How does a small antibody domain hold on to a surface that is mostly greasy but edged with charge? That is the problem posed by the Ricin B lectin domain-containing protein from the fungus Dendrothele bispora. Proteins with this fold are best known for binding sugars. The binder here is a nanobody, a single antibody domain that reaches its target mainly through three loops, CDR1, CDR2 and CDR3. The site offers isoleucine, leucine, methionine, alanine and phenylalanine side chains, which favor nonpolar partners. Around them lie polar and acidic residues, and any of those left buried without a partner costs energy.

The target sequence is: MSTDAHVALPPGIYSVRSSESTPRGLVNPSSDGAQFYVATVNTASLNQQFLINGIGTFTAMDTASFAFATLPSVVNALVTRANTEEGWIINVQKNPNGTFTGPIMTKDTKKNYWGLNGNNVQLQDSPYNWTFVLL

The starting nanobody is: DVQLVESGGGLVQAGGSLGLSCAASGTILNVYVMGWYRQAPGKQREMVATSMNDGTTQYADSAKGRFTISRDNAKNTVYLQMNSLKPEDTAVYYCNYLSISGRRRASLYWGQGTQVTVSS

Modelled complex:
């Protein structure tokens, strides 16, 4: 009997996928300060590979840049490429296929979550699930 | 300027083995991830194997069971033992290091690559 308890996402290099019917992959944008977005999954692309460590920092493997939102985090704040490290709370359940699913929450307020506005990643006040595929 | 240098590439028959190594030309502090990527002609660079400083490893599906990554933290050196090589493993192999140094700064280092060619 498996437990349904949420656990912290194990550290590793992940493809991070939306919970849409055809999942899209998180992409590190090409410019500092630009907004993270989702696009067709391509796990070979370095801009879709993220080191997620034990404090929930996303480090993009193409540029060594981070996923960041200006503090204090608020609804509709953009999640952007930055050289400023930020940790995120990522509590997940392990799926039968070995992937992990859960929301990405702001550490400073514990009130806001990564979500999508069209293709673009921004904060919202309700949870949105992301799927983490260990590469 | 610190450079990563791969060695151990070459020509090998299918079913054979090669060991790759990667060393830095100078000092890199606080290396968190050491890894191997490869790029075949006309394809994107793909992850092959990574090793984190806590001993955790990841392997691409194409490498599992055939390749072994290891690292020597004292020498800041990473190795890739490749066994049961297939023509599909033909590529330029790159090492990379991710260091976290100072106040939440990450630095990513890449080598220039070493050619591995597996003939049928």
């Amino acid at each position: 009997m498996s437990t349904d308890a949420h656990v912290a996402l194990p550290p590793g290099i992940y493809s991070v996928r939306s919970s849409e019917s055809t999942p899209r992959g998180l992409v590190n944008p090409s410019s500092d300060g630009a907004q993270f977005y989702v696009a067709t999954v391509n796990t070979a692309s370095l801009n879709q590979q993220f080191l997620i460590n034990g404090i929930g920092t996303f480090t993009a493997m193409d540029t060594a840049s981070f996923a960041f939102a200006t503090l204090p985090s608020v609804v509709n704040a953009l999640v952007t490429r930055a050289n400023t490290e930020e940790g995120w709370i990522i509590n997940v359940q392990k799926n039968p296929n070995g992937t992990f699913t859960g929301p990405i929450m702001t550490k400073d307020t514990k009130k806001n979550y990564w979500g999508l506005n069209g293709n673009n990643v921004q904060l919202q006040d309700s949870p949105y699930n992301w799927t983490f595929v260990l590469l | 300027d610190v450079q990563l240098v791969e060695s151990g590439g070459g020509l090998v028959q299918a079913g054979g083995s090669l060991g790759l190594s990667c060393a830095a030309s100078g000092t890199i502090l606080n290396v968190y991830v050491m890894g191997w990527y490869r790029q075949a002609p006309g394809k994107q660079r793909e992850m092959v194997a990574t090793s984190m400083n806590d001993g955790t490893t990841q392997y691409a599906d194409s490498a599992k069971g055939r390749f072994t990554i290891s690292r020597d933290n004292a020498k800041n050196t990473v190795y890739l033992q490749m066994n049961s090589l297939k023509p599909e493993d033909t590529a330029v192999y790159y090492c990379n290091y991710l260091s976290i140094s100072g106040r939440r700064r990450a630095s990513l280092y890449w080598g220039q690559g070493t050619q591995v060619t597996v003939s049928s």

Numbers simply count along each chain as shown, so they are not a standard antibody numbering. Nothing here comes from the lab: the structures are computed, and each effect is judged from how a structure prediction model scores the interface.

In the starting model, CDR1 places the binder's Tyr32 and Val33 against the target's Leu51. In CDR2, Thr50 and Met52 lie near the target's Ile13 and Pro11, while Gln58 hydrogen-bonds to the backbone of Ile13 and Leu135. CDR3 brings Leu98, Ala106 and Leu108 to a patch that includes the target's Thr59, Met61, Ala64 and Phe66, and the binder's Arg104 forms a salt bridge with the target's Glu85. Each round below changes one or two residues of the best design so far, which we call the template.

Start in CDR2. What happens with Thr50→Gln, which swaps a small polar side chain for a longer one? The edited nanobody is predicted to bind worse, so the template stays as it is. Thr50 sits against the target's Ile13, a nonpolar residue. With Gln50 the model no longer settles on a trustworthy placement, so there are no new contacts to read. A plausible reason is that the longer amide is a poor partner for isoleucine.

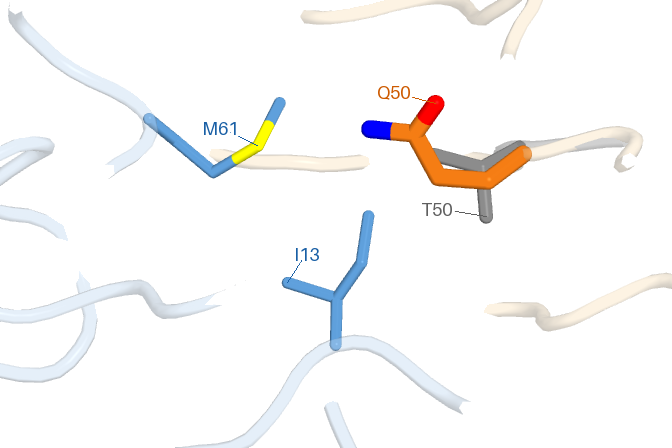
Thr50→Gln, with the old side chain in gray, the new one in orange and the target's Ile13 and Met61 in blue. Here and below, any dashes link polar atoms that lie close in one sampled model; a bond that most other predictions lack is treated as absent in the text.

Would a ring do better at the same position, as in Thr50→His? This edit is predicted to bind far worse, and the template is unchanged. The lost contact is again the one between Thr50 and the target's Ile13, and His50 too lacks a reliable placement. Both replacements are larger than threonine and polar, which may be what this spot next to Ile13 tolerates poorly.

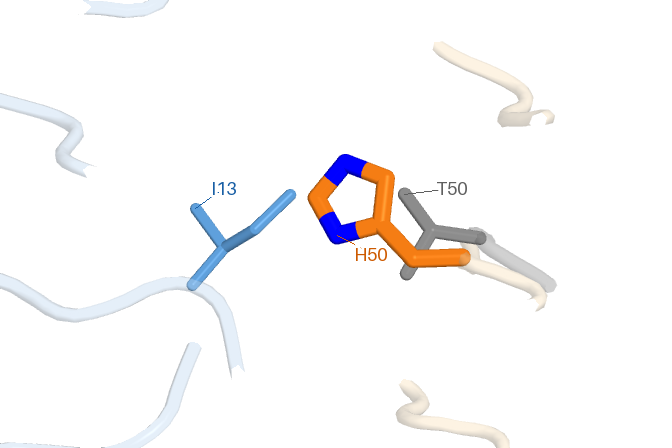
Thr50→His beside the target's Ile13.

Now move to CDR3. How does the interface take Ser107→Glu, which adds a negative charge near the tip of the loop? It is predicted to bind far worse and is not kept. Ser107 makes only light contact with the target's Ala64, and the model gives Glu107 no dependable position. Alanine offers nothing to balance a charge, so the likely cost is a carboxylate placed where it has no partner.

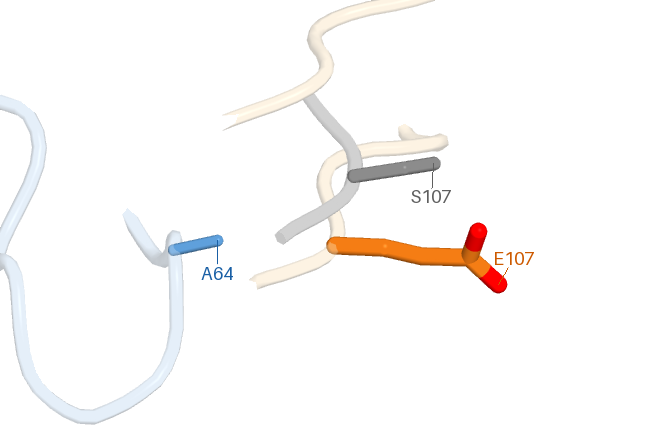
Ser107→Glu near the target's Ala64.

What if the neighboring side chain is removed altogether, with Ala106→Gly? The result is predicted to bind far better, and Gly106 joins the template. On paper the edit gives something up, because Ala106 touches the target's Ala64 and Phe66. In exchange, the backbone of Gly106 hydrogen-bonds to the backbone of Ala64. The arginines nearby also change roles: Arg104 loses its salt bridge with the target's Glu85, while Arg105 gains one with Asp32, along with contact and a side-chain hydrogen bond to the backbone of Thr63. Perhaps the absence of a side chain lets the loop come closer, though the model shows only the new arrangement and not its cause.

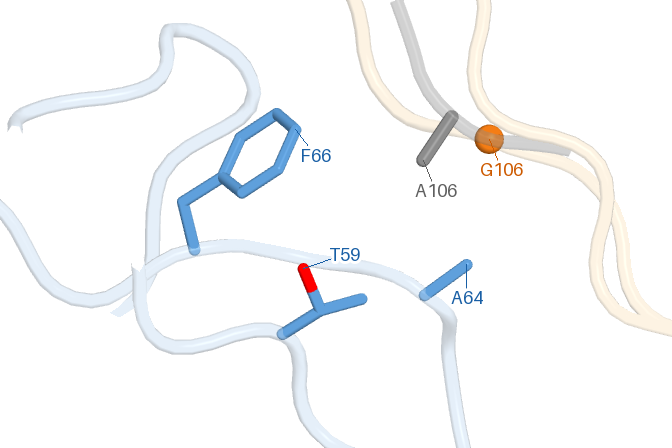
Ala106→Gly, with the target's Thr59, Ala64 and Phe66.

Two positions along, Leu108 is also in CDR3. Does an aromatic ring serve better there, as in Leu108→Phe? This round is predicted to bind far worse, and Leu108 remains. The contacts do not explain the size of the drop, since Leu108 and Phe108 both touch the target's Met61, Asp62, Thr63 and Ala64. Elsewhere, the binder's Leu98 loses its contact with Thr59 and Gln58 gains one with Gly12. The bulkier ring may simply fit less well in the same space.

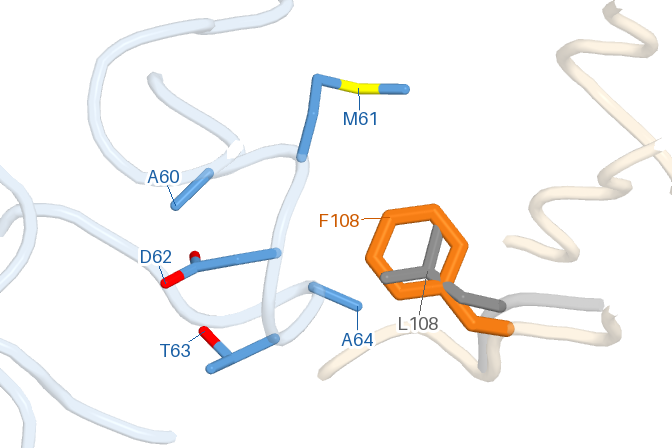
Leu108→Phe among the target's Ala60, Met61, Asp62, Thr63 and Ala64.

Suppose the ring is larger still and alanine returns beside it: what does Gly106→Ala/Leu108→Trp do? The pair is predicted to bind far worse, and neither edit is carried forward. The template has the backbone hydrogen bond from Gly106 to the target's Ala64, plus the contacts of Leu108 with Met61, Asp62, Thr63 and Ala64. Neither new residue has a placement that can be trusted. Added bulk at both positions is a reasonable suspect, but the round cannot say how much each edit costs.

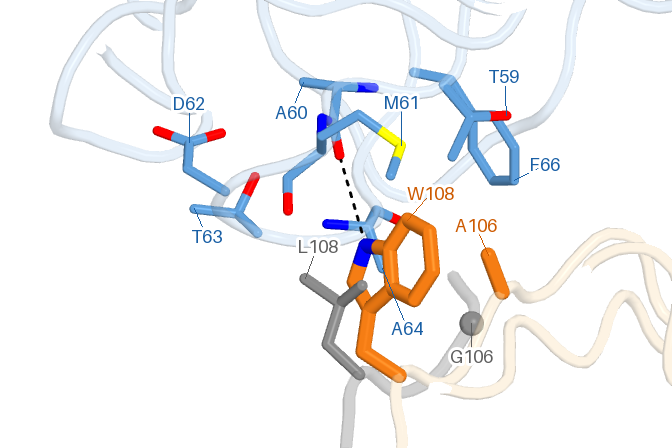
Gly106→Ala/Leu108→Trp, with the target's Thr59, Ala60, Met61, Asp62, Thr63, Ala64 and Phe66.

Between those two positions and the rest of the loop sits Arg105. Can a nonpolar side chain replace it, as in Arg105→Leu? The edited design is predicted to bind far worse, so the arginine stays. Arg105 does a great deal in the template: it forms a salt bridge with the target's Asp32, and its side chain hydrogen-bonds to Asn83 and to the backbone of Thr63. Its own backbone also bonds to that of Asn83. Leu105 keeps contact with Ser65 and Asn83 but has none of those polar links, and Leu108 loses touch with Thr63 and Ala64. Leucine carries no charge to pair with the aspartate, which probably matters more than any relief from the target's Arg81, a like charge close by.

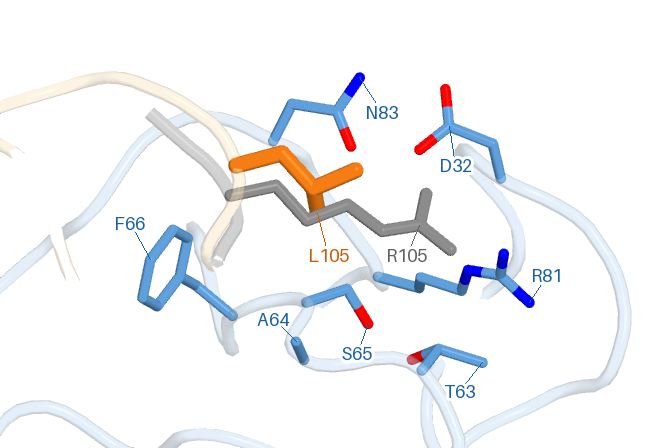
Arg105→Leu, with the target's Asp32, Thr63, Ala64, Ser65, Phe66, Arg81 and Asn83.

Back in CDR2, does it matter if a negative charge is removed with Asp54→Ser? The change is predicted to leave binding about the same, and the template keeps Asp54. Neither the aspartate nor the serine holds a steady contact with the target. A side chain that does not take part in the interface has little influence to lose.

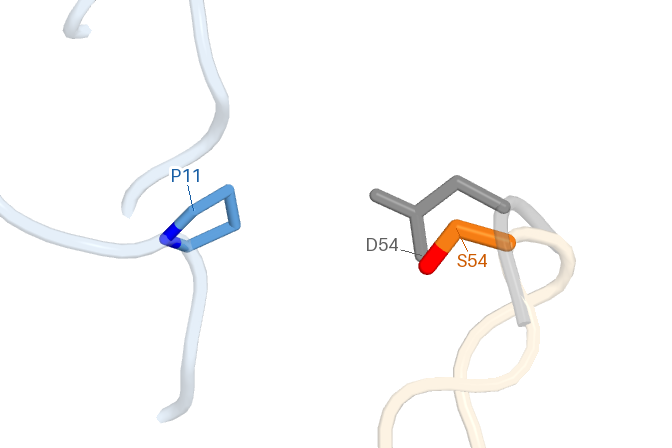
Asp54→Ser, with the target's Pro11 the nearest residue drawn.

Next come two edits at the start of CDR3, made together: Asn96→His/Leu98→Lys. How does the interface respond? It is predicted to bind far worse, and both original residues stay. Asn96 only grazes the target's Met61, while Leu98 rests against Thr59; the replacements have no reliable position. Trading a nonpolar leucine for a charged lysine in this largely greasy area may be the heavier loss, but the two edits were not tested apart.

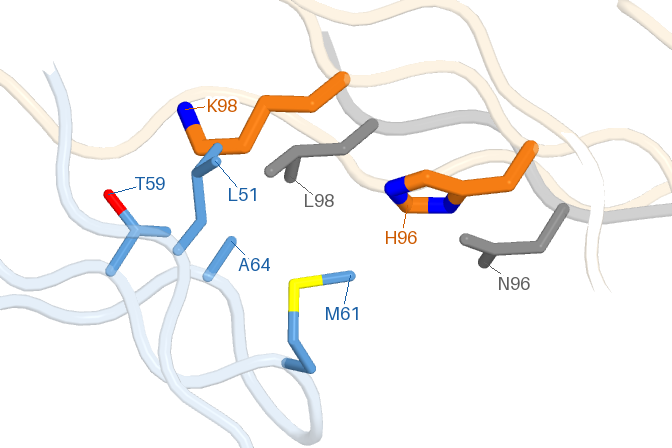
Asn96→His/Leu98→Lys near the target's Leu51, Thr59, Met61 and Ala64.

What does slightly more length do in CDR1, with Val33→Leu? This one is predicted to bind better, and Leu33 enters the template. Val33 meets the target's Leu51; Leu33 keeps that contact and adds Ile13. A larger nonpolar side chain among nonpolar neighbors can cover more greasy surface, which fits the gain.

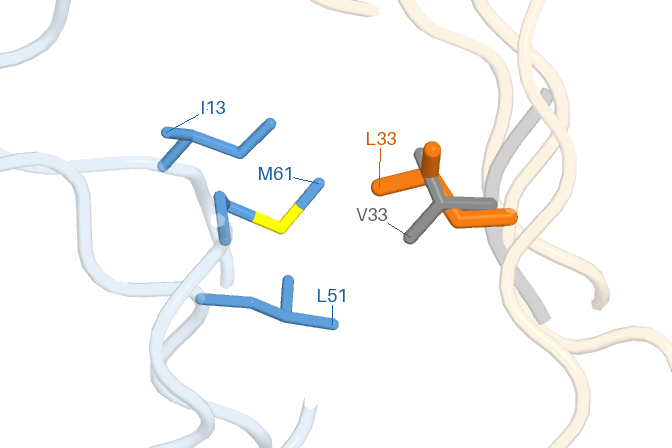
Val33→Leu, with the target's Ile13, Leu51 and Met61.

Return to the tip of CDR3. Can it accept Ser107→Leu/Leu108→Ile, two nonpolar residues side by side? Predicted binding is about the same, so the template does not change. Leu107 touches the target's Ala64 as lightly as Ser107 does. Ile108 holds on to Met61 and Ala64 but gives up Asp62 and Thr63, apparently at little net cost. Since isoleucine is close to leucine in size and equally nonpolar, that tolerance is not surprising, although one edit could be masking the other.

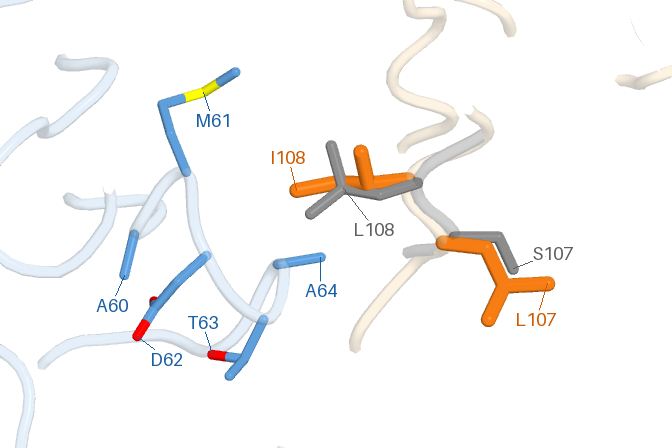
Ser107→Leu/Leu108→Ile around the target's Ala60, Met61, Asp62, Thr63 and Ala64.

Glycine in a loop often matters for flexibility. Does it here, when Gly102→Ser is made in the middle of CDR3? The answer is a design predicted to bind about as well as the template, which is kept. Both residues make only slight contact with the target's Glu85. Farther along the loop, the backbone bond between Gly106 and Ala64 appears, while the backbone bond between Arg103 and Glu85 is lost, as are Arg105's contact and hydrogen bond with Thr63. These gains and losses may roughly cancel.

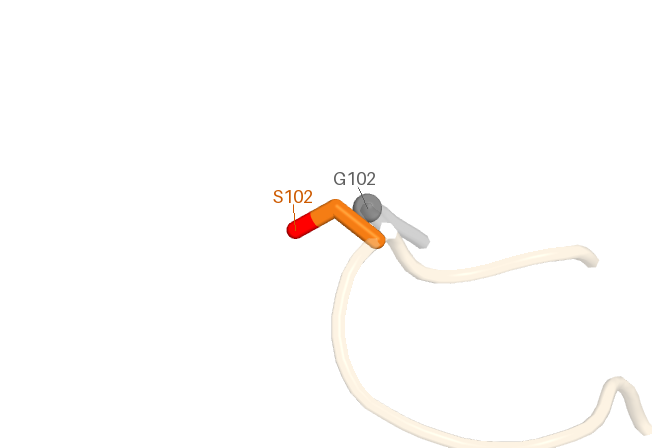
Gly102→Ser, at a point where no target residue is close enough to be drawn.

Now two nonpolar residues are exchanged for leucine, one in CDR2 and one in CDR3: Met52→Leu/Ile100→Leu. Does the shape of a greasy side chain matter? Together the edits are predicted to bind better, and both are carried into the template. Met52 touches the target's Pro11 and Gly12, whereas Leu52 touches Pro11 and Leu51. Ile100 makes only passing contact with Thr59, while Leu100 rests against Phe66. Leu33 now reaches Met61 as well, and Gly106 regains its backbone bond to Ala64, although Arg103 and Arg105 lose some of their links to Glu85 and Thr63. Better nonpolar contact is a fair inference, but the credit cannot be divided between the two edits.

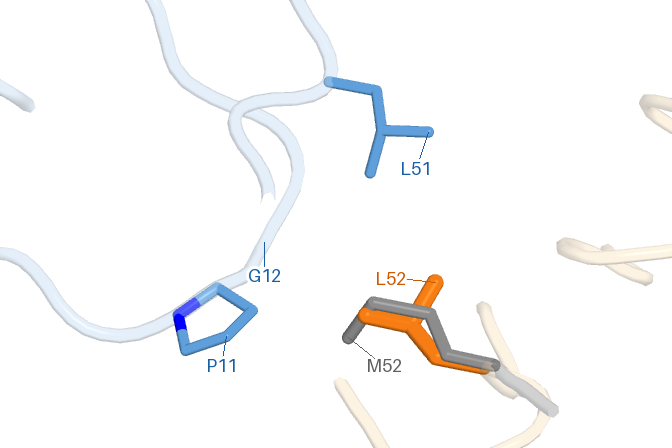
Met52→Leu, with the target's Pro11, Gly12 and Leu51.

If those leucines matter, what follows from Leu33→Met/Leu100→Gln, which alters one in CDR1 and one in CDR3? Binding is predicted to be about the same, and the template stands. Met33 touches the target's Leu51 and Met61 only lightly and loses Ile13, and Gln100 has a weaker hold on Phe66. Meanwhile Arg103 regains its contacts with Glu85, Arg105 again hydrogen-bonds to the backbone of Thr63, and Gly106 loses its bond to Ala64. The polar gains may offset the looser nonpolar contacts, but the model does not prove it.

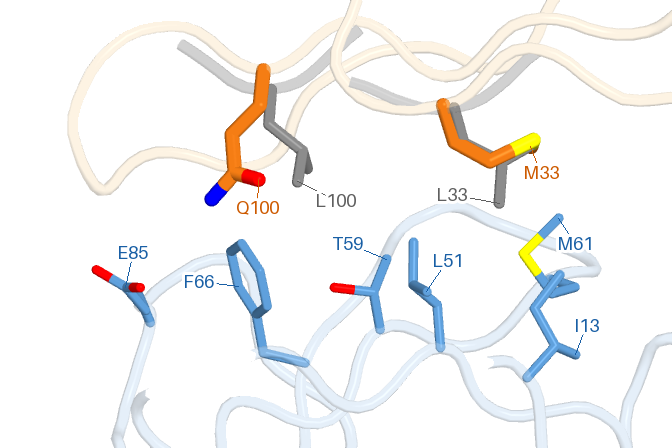
Leu33→Met/Leu100→Gln, with the target's Ile13, Leu51, Thr59, Met61, Phe66 and Glu85.

Finally, look again at position 50, this time with a nonpolar residue, and at position 102 with a charged one: what does Thr50→Ile/Gly102→Arg do? The pair is predicted to bind about the same, so neither edit is adopted. Ile50 keeps the contact with the target's Ile13 that Thr50 has. Arg102 finds no steady partner, while Arg105 picks up a hydrogen bond to the backbone of Thr63. Isoleucine is compact and nonpolar, which would suit this neighbor, though a small effect from either edit could be hidden by the other.

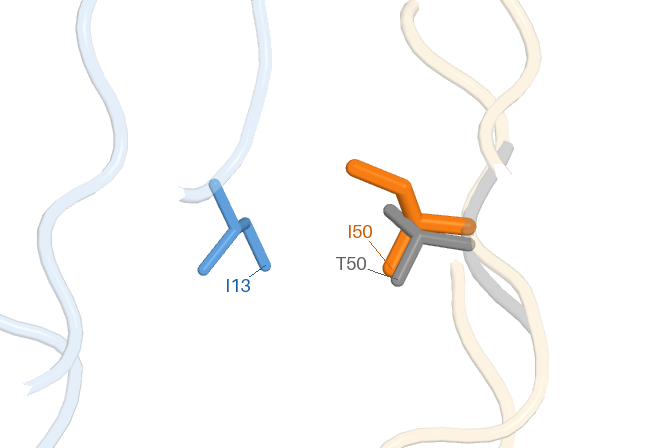
Thr50→Ile beside the target's Ile13.

The best design is therefore the template that carries Val33→Leu, Met52→Leu, Ile100→Leu and Ala106→Gly, and it is predicted to bind far better than the starting nanobody. Its sequence is: DVQLVESGGGLVQAGGSLGLSCAASGTILNVYLMGWYRQAPGKQREMVATSLNDGTTQYADSAKGRFTISRDNAKNTVYLQMNSLKPEDTAVYYCNYLSLSGRRRGSLYWGQGTQVTVSS

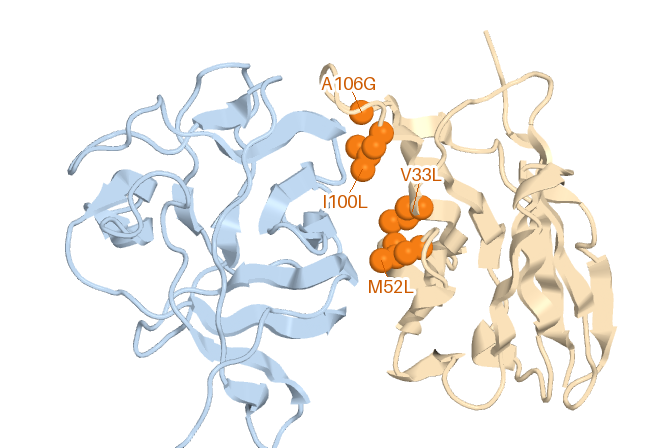
The whole final complex, with the target in pale blue, the binder in pale orange and the side chains that differ from the start as orange spheres.

What does this target want from a binder, then? The predictions favor a nonpolar core with one well-placed positive charge. In CDR1, position 33 favors leucine over valine, next to the target's Ile13 and Leu51; methionine was tried only alongside another edit, with no clear change. In CDR2, position 50 favors a compact side chain against Ile13. Threonine serves, isoleucine appears tolerated, and the larger polar glutamine and histidine are best avoided. Leucine at 52 looks favorable, but it arrived together with leucine at 100, and glutamine at 100 later made little difference in a pair, so neither position has a firm rule of its own.

CDR3 carries the strongest lessons. Position 106 favors glycine, whose gain over alanine is large and was seen in isolation. Position 105 favors arginine, which can pair with Asp32 and bond with Asn83, and leucine is a poor substitute. Position 108 favors a branched nonpolar side chain: leucine works, isoleucine seems acceptable, phenylalanine is strongly disfavored, and tryptophan fared badly in a pair. At 107, avoid glutamate; serine is fine, and leucine did no clear harm in combination. Keeping leucine at 98 is prudent, though the case against lysine is tied up with the change at 96.

Positions 54 and 102 seem forgiving, so they offer little leverage. Gln58, which hydrogen-bonds to the backbone of Ile13 and Leu135, and the framework contacts of Tyr37, Gln44, Met47 and Trp110 persist in the final model but were never varied, so their importance is still an open question. The broader lesson is that counting contacts is not enough: phenylalanine at 108 keeps every target neighbor of leucine and is still predicted to bind far worse, while glycine at 106 gives up side-chain contacts and is predicted to bind far better.